Substitutions in a minibinder against an Anaerolineaceae methyltransferase

The target is a class I SAM-dependent methyltransferase from Anaerolineaceae.

Target sequence: MQEWLKRLKYEWRYLFGQPPWDTGISPPELTEYLASHPAGRALDLGCGTGTNVVTMVKAGWQVIGVDFSRRAISLAREKLTQCGLNAELRVESVTDLNAISPGFDLILDIGCFHQLEMRERERYLHNVQRLLKQGGDLLLYAHYRRSPEEAHGIDETDVERFLSVLRLIRRTEGWERNTRASVWLWFQKDLM

Starting binder sequence: MLDVTGYSKEELRKMYRMIRIMKADAEDLKDEAGKGNTKKQKEYEAQIATAEQWMRIVEEALAQ

Structure prediction before any mutation:
Amino acid sequence: MQEWLKRLKYEWRYLFGQPPWDTGISPPELTEYLASHPAGRALDLGCGTGTNVVTMVKAGWQVIGVDFSRRAISLAREKLTQCGLNAELRVESVTDLNAISPGFDLILDIGCFHQLEMRERERYLHNVQRLLKQGGDLLLYAHYRRSPEEAHGIDETDVERFLSVLRLIRRTEGWERNTRASVWLWFQKDLM
Amino acid sequence: MLDVTGYSKEELRKMYRMIRIMKADAEDLKDEAGKGNTKKQKEYEAQIATAEQWMRIVEEALAQ
């Protein structure tokens, strides 16, 4: 990591704690997955400014990142250029991915699904099922809604929806910044 | 206070671009938190303000 970036991360951490954008560090759930699986095709749904795209490309994966925000994608392209990396970045809704060819070994979603309205969640699920290769994995991080008053998050109804078409490999419950219940879900599409 | 002494102009341009990304991320998180979460709104507003201050510091260094 370059010295100017170390300076920025150090100063930011001093003021606000670990930065949420973390351009050089992805969550361990992703890095452990990448360390234990051969590289293939990955899709980052709601990729934002590209932190995890960078991590996956550095691990040898062929990555497509999608986000509906033109500004997020523009910034992600700048980040890739600054890192000397290349990936396909698209301004797309995660509910309308018809232009993206299936056959992904990994679909990653860190905080995108849990912001969708209910009708959008059904379209999302259909897209994930179509886009995943047989035996392919979905890694999903979401805030977990403990009460209806919380603005974003998933609940057990959402988990059951995924279970109708995917197999659950691992579920890890946790807390984001000690204030928000969270969950990591690793689903896999059946081989047949 | 961000200290930018000793960085080349190329490094300062990279710092500016990264700080702009940090600002955009904070803006997105503020929007995601929603208007009812006043604590999170204030946290992200502080991050945005700091990123803006850091951009000004780097711009001034680039102008020299």

All structures and binding effects here come from computation rather than experiment.

The first candidate, Y7F/D25I, is predicted to strengthen binding. In the binder's N-terminal loop, Y7 packs against target W4, while F7 also reaches target E3 and R7. In helix 1, D25 gives up a hydrogen bond to target T49, and its isoleucine replacement lies against target P20 as well as W21. A nonpolar side chain plausibly suits those two rings, but the pose also shifts, and neither substitution can be credited alone. This candidate becomes the template, the design on which further substitutions are made.

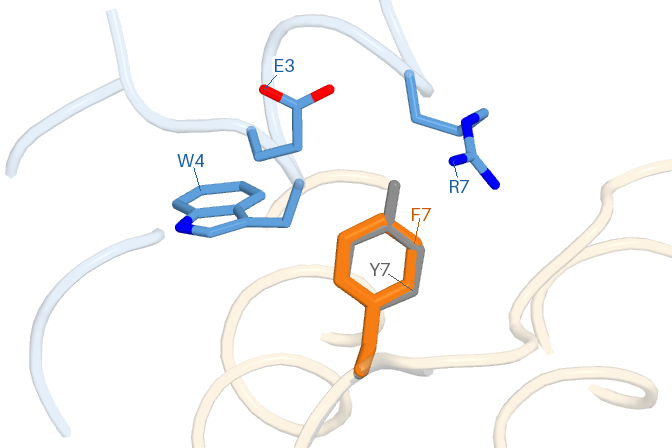
Y7F beside target E3, W4 and R7, with the old binder laid onto the new pose, the old side chain gray, the new one orange and target residues blue. These views use one predicted model apiece and draw its polar contacts as dashes; the text counts only contacts that most of the models share.

F7L/R20E scores below the template. Leucine keeps target W4 and R7 but loses E3. In helix 1, the binder's R20 donates a hydrogen bond to the backbone of target A59, which glutamate cannot do, and E20 finds no lasting partner. The pose moves again, and either loss could matter.

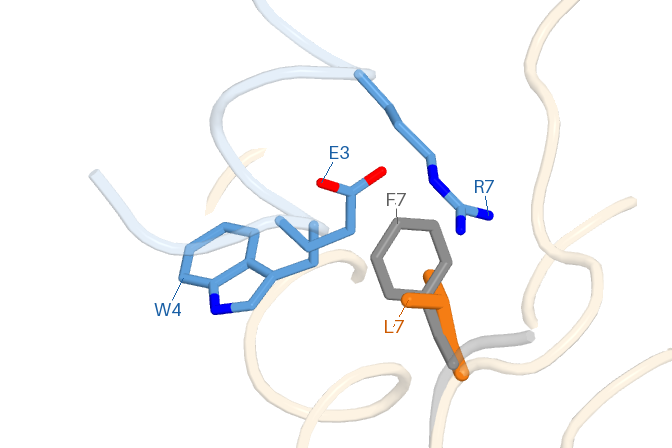
F7L near target E3, W4 and R7, with the old binder laid onto the new pose.

A46L leaves predicted binding about the same. Alanine in helix 2 only grazes target F16, whereas leucine is long enough to pack against the ring. The added contact brings no clear benefit here, and the template keeps alanine.

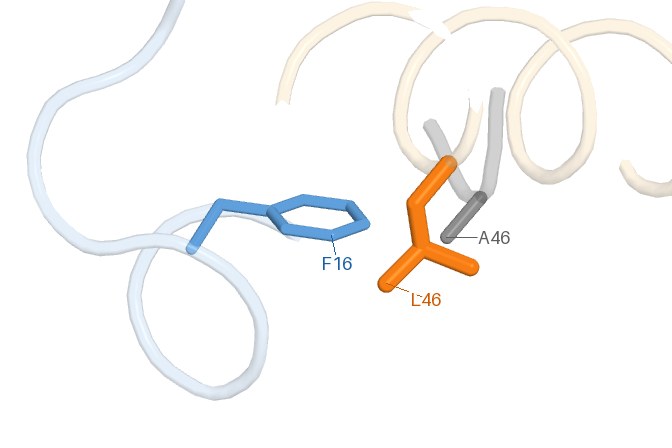
A46L beside target F16.

L2R is expected to be a much weaker binder. The binder's L2, in the loop, rests on target L8 and E11, and with arginine no reliable pose emerges. Although arginine could in principle pair with E11, a charged group probably makes a poor cover for nonpolar L8.

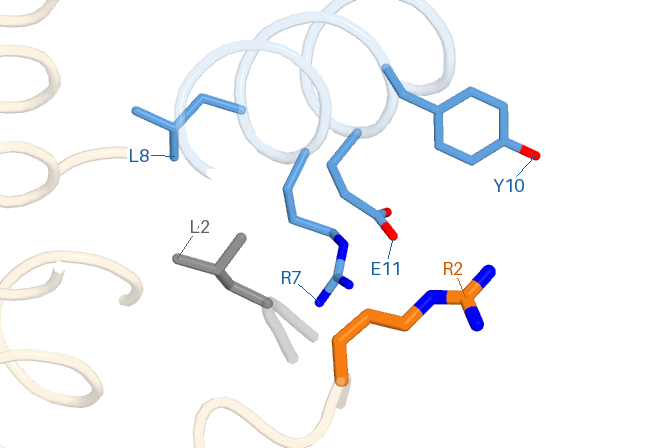
L2R near target R7, L8, Y10 and E11, laid onto the template's pose.

V4I/M15P is predicted to destabilize the complex greatly. The binder's V4 hardly reaches target R7, while M15 in helix 1 packs against target W4 and L8. The variant cannot be placed with confidence. Proline is the likelier cause, since it removes the long side chain and disrupts helical hydrogen bonding, though it is not tested alone.

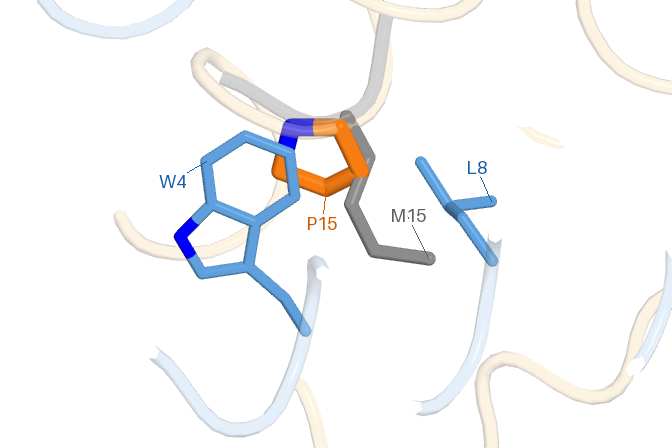
M15P beside target W4 and L8.

W54Y is predicted to weaken binding. Tryptophan in helix 2 spans target L8, E11 and W12, and tyrosine leaves the pose uncertain. A smaller ring tipped with a hydroxyl may be unable to cover the same largely nonpolar patch.

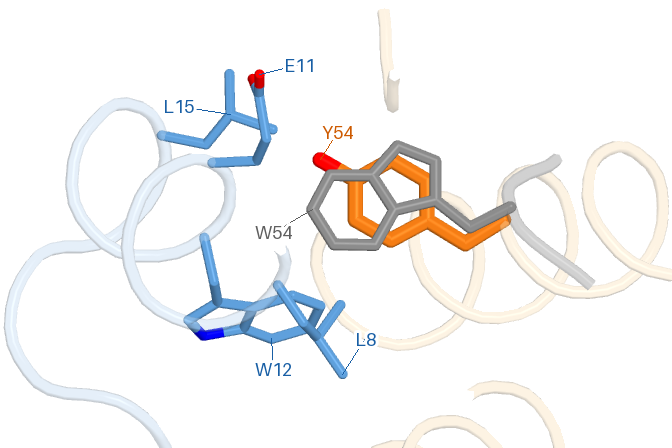
W54Y among target L8, E11, W12 and L15.

K14E also scores below the template. The lysine, in helix 1, lies against target W4 and S36, and the glutamate variant has no dependable pose. Lysine's long chain and positive charge may suit the tryptophan ring better than a shorter, acidic side chain.

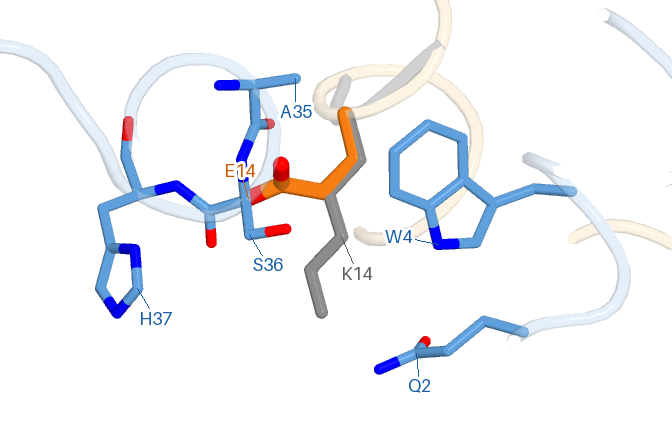
K14E near target W4 and S36, laid onto the template's pose.

With M22W/Q47Y, predicted binding is essentially unchanged. Tryptophan in helix 1 keeps methionine's contacts with target W12 and W21 and adds L8 and K9. Tyrosine in helix 2 touches target W12 and F16, just as glutamine does. Helix 2 gains contacts elsewhere, but binder M18 loses target W21 and binder D28 loses target I25. Gains and losses may cancel, and the pair is not kept.

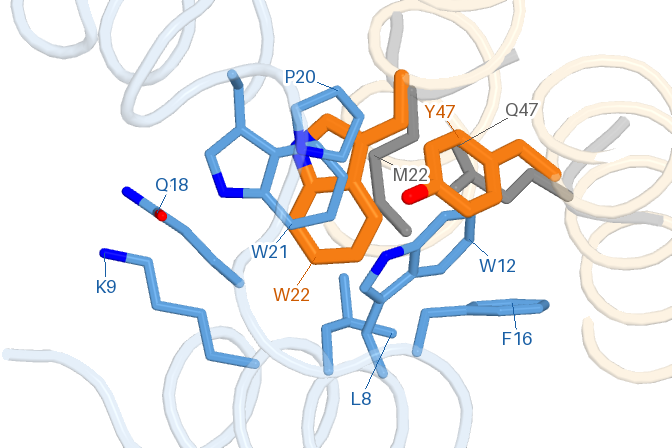
M22W/Q47Y with target L8, K9, W12, F16 and W21.

F7W/K14Y scores far below the template. Both binder positions border target W4, with F7 also touching target E3 and R7, and K14 touching target S36. No convincing pose remains after the change. Two bulkier side chains might crowd W4, but their effects cannot be separated.

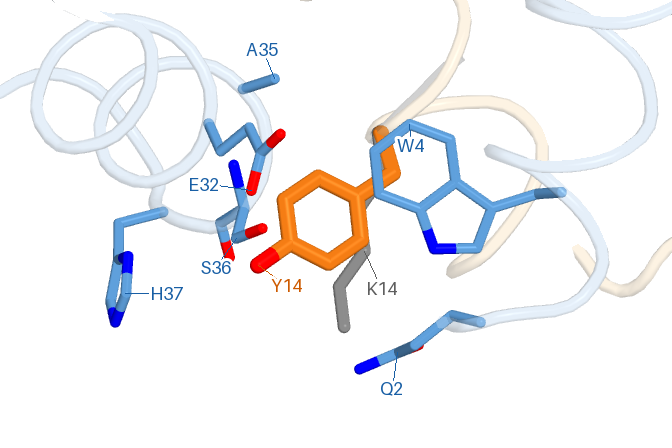
K14Y near target W4 and S36, laid onto the template's pose.

I19A/D28Q, both in helix 1, is predicted to stabilize the complex greatly. Alanine gives up isoleucine's contact with target L8. D28 packs against target I25 and forms a salt bridge with target K58; glutamine keeps I25, adds V54 and hydrogen bonds to target T55 in place of that bridge. Binder L29 now meets target T23 and I25, and binder R20 moves its hydrogen bond from the backbone of target A59 to that of K58. The longer, neutral amide may seat this stretch of helix better, though I19A could contribute too. Both substitutions enter the template.

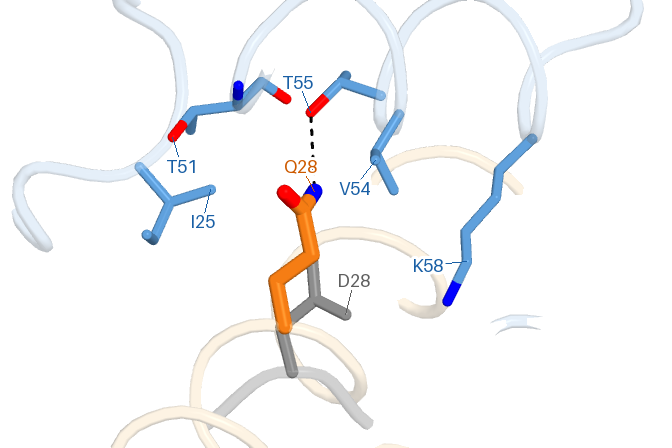
D28Q among target I25, V54, T55 and K58.

E32P is predicted to weaken binding sharply. The binder's E32 only brushes target I25, and proline makes no lasting contact. The larger losses lie further back along helix 1, where R17 and R20 lose their hydrogen bonds to the backbones of target H37 and K58, respectively. Proline probably distorts the helix that positions them.

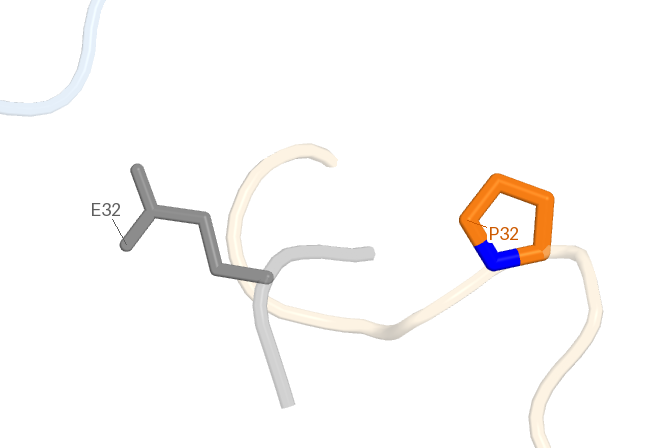
E32P, with the old binder laid onto the new pose and no target residue close enough to draw.

A46L, applied to the current template, is expected to be a stronger binder. As before, leucine packs against target F16, which alanine scarcely reaches. The local contacts do not explain why the result differs this time, although the template now carries I19A/D28Q. L46 is carried forward.

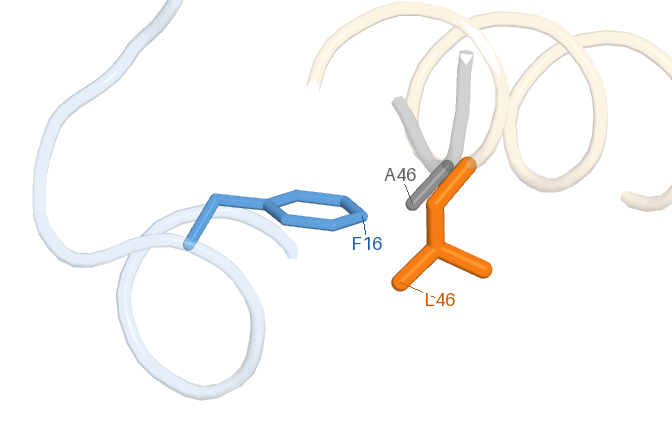
A46L next to target F16.

R20K/E27L is predicted to destabilize the complex. The binder's R20 packs against target A59 and its E27 forms a salt bridge with target K58, whereas both replacements merely skim K58. Binder M18 also loses target W4. Removing the charge pair is a plausible cost, but the arginine may matter as well.

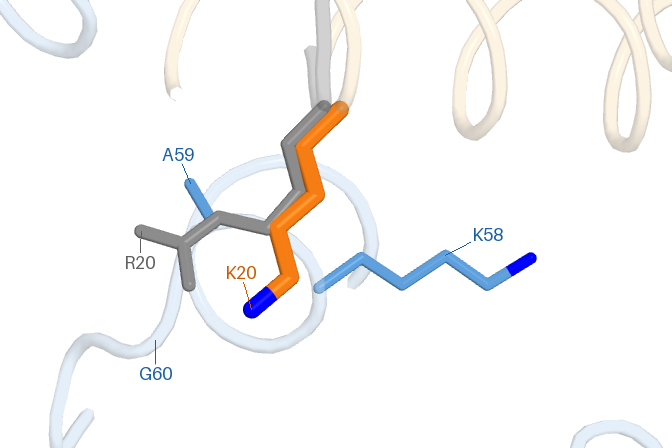
R20K near target K58, A59 and G60.

F7Y/I21F is expected to be a far weaker binder. F7 lies against target E3, W4 and R7, and I21 in helix 1 fits against target T31, L34 and A35. The variant has no trustworthy pose. Since the starting design accommodates tyrosine at position 7, an oversized ring at 21 is the stronger suspect.

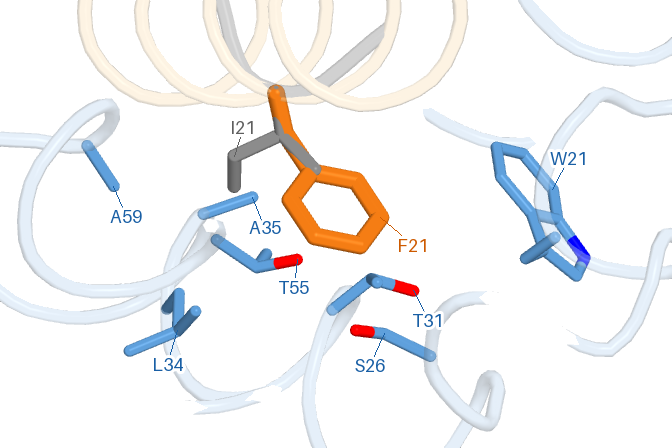
I21F near target T31, L34 and A35, laid onto the template's pose.

I21V/I25F scores well below the template, by a large margin. Valine, one carbon shorter, loses steady contact with target T31, L34 and A35. Phenylalanine at binder position 25 keeps target P20 and W21 but trades target I25 for T23. Binder R17, M18 and R20 lose contacts too. Together with the previous candidate, this suggests a close fit around I21, although neither tests that position alone.

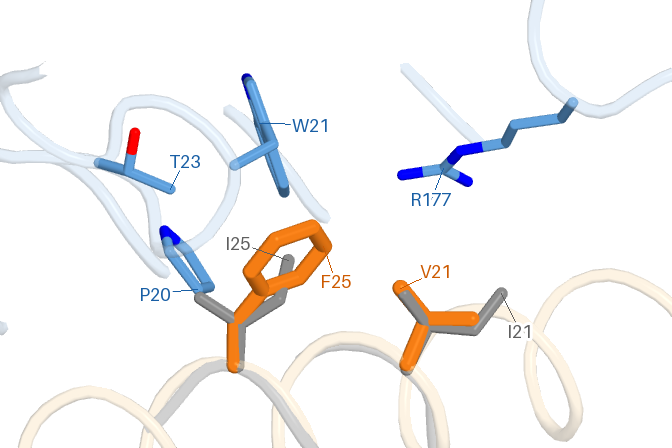
I21V/I25F with target P20, W21 and T23, the old binder laid onto the new pose.

L29F is predicted to weaken binding. Leucine in helix 1 sits against target T23 and I25; phenylalanine keeps I25 but exchanges T23 for P20. Meanwhile, binder M22 loses target P20 and binder I25 loses target I25, so the ring seems to gain its place at its neighbors' expense.

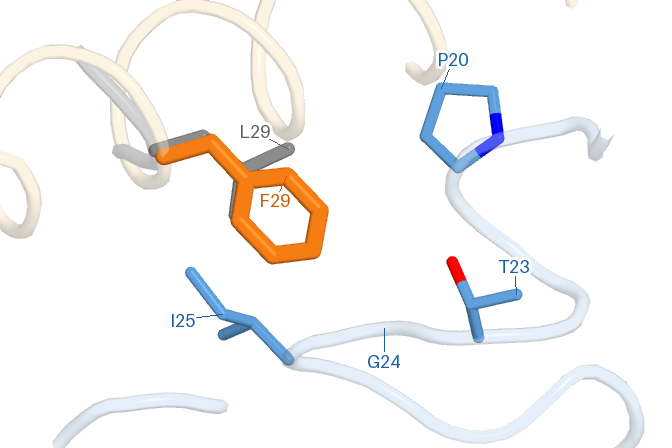
L29F beside target P20, T23 and I25.

M18F/E27D, both in helix 1, scores below the template. Methionine touches target W4, L8, W21, E32 and A35, and phenylalanine gives up E32 while adding L5 and K9. The shorter D27 retains the salt bridge to target K58. The contacts do not clearly explain the decline, though a rigid ring may fit less comfortably than flexible methionine.

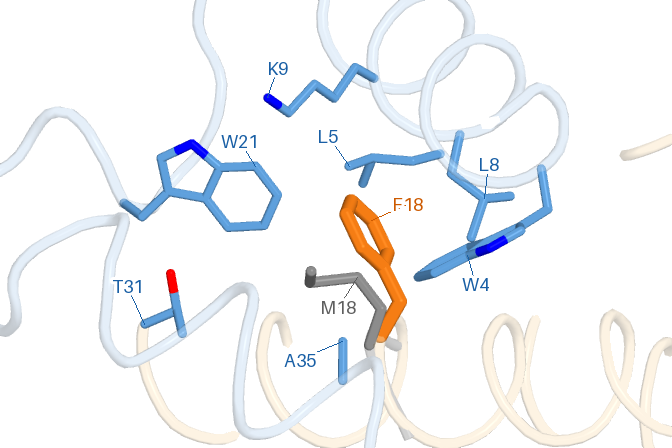
M18F among target W4, L5, L8, K9, W21 and A35.

The best design overall carries Y7F/I19A/D25I/D28Q/A46L. It has a confidently modelled interface and is expected to be a much stronger binder than the starting design.

Final binder sequence: MLDVTGFSKEELRKMYRMARIMKAIAEQLKDEAGKGNTKKQKEYELQIATAEQWMRIVEEALAQ

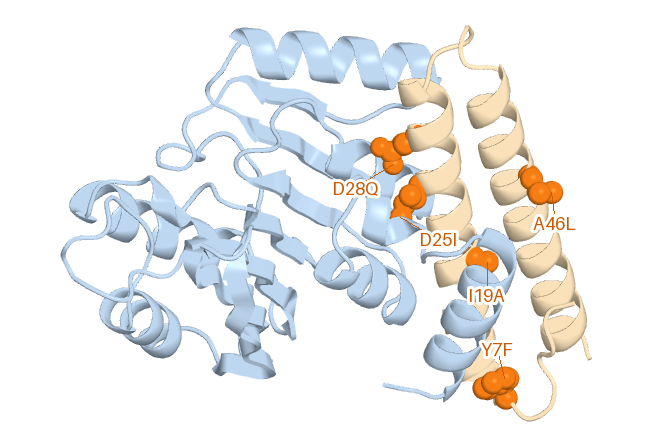
The whole final complex, with the target pale blue, the binder pale orange and side chains that differ from the start as orange spheres.

Against this target, the predictions favor broad nonpolar coverage of its N-terminal helix. Binder L2, F7, M15 and M18 cover the region around target W4 and L8, with the long lysine at 14 alongside W4. Helix 2 does best with tryptophan at 54 against target L8, E11 and W12, and with leucine at 46 against target F16, a gain seen only with I19A/D28Q present. In helix 1, medium-sized nonpolar side chains are favored: I21 against target T31, L34 and A35, M22 and I25 against target P20 and W21, and L29 against target T23 and I25.

The favored polar contacts are binder R17 to the backbone of target A35 and H37, Q28 to target T55, and E27 to target K58, with binder R20 resting on target A59. The predictions argue against proline in helix 1, arginine at binder position 2, glutamate at 14, tyrosine at 54 and phenylalanine at 29. Larger rings at 7, 14, 18, 21 and 25 also appear in poorer candidates, though only alongside other substitutions, so extra bulk is worth treating with caution even when it adds contacts.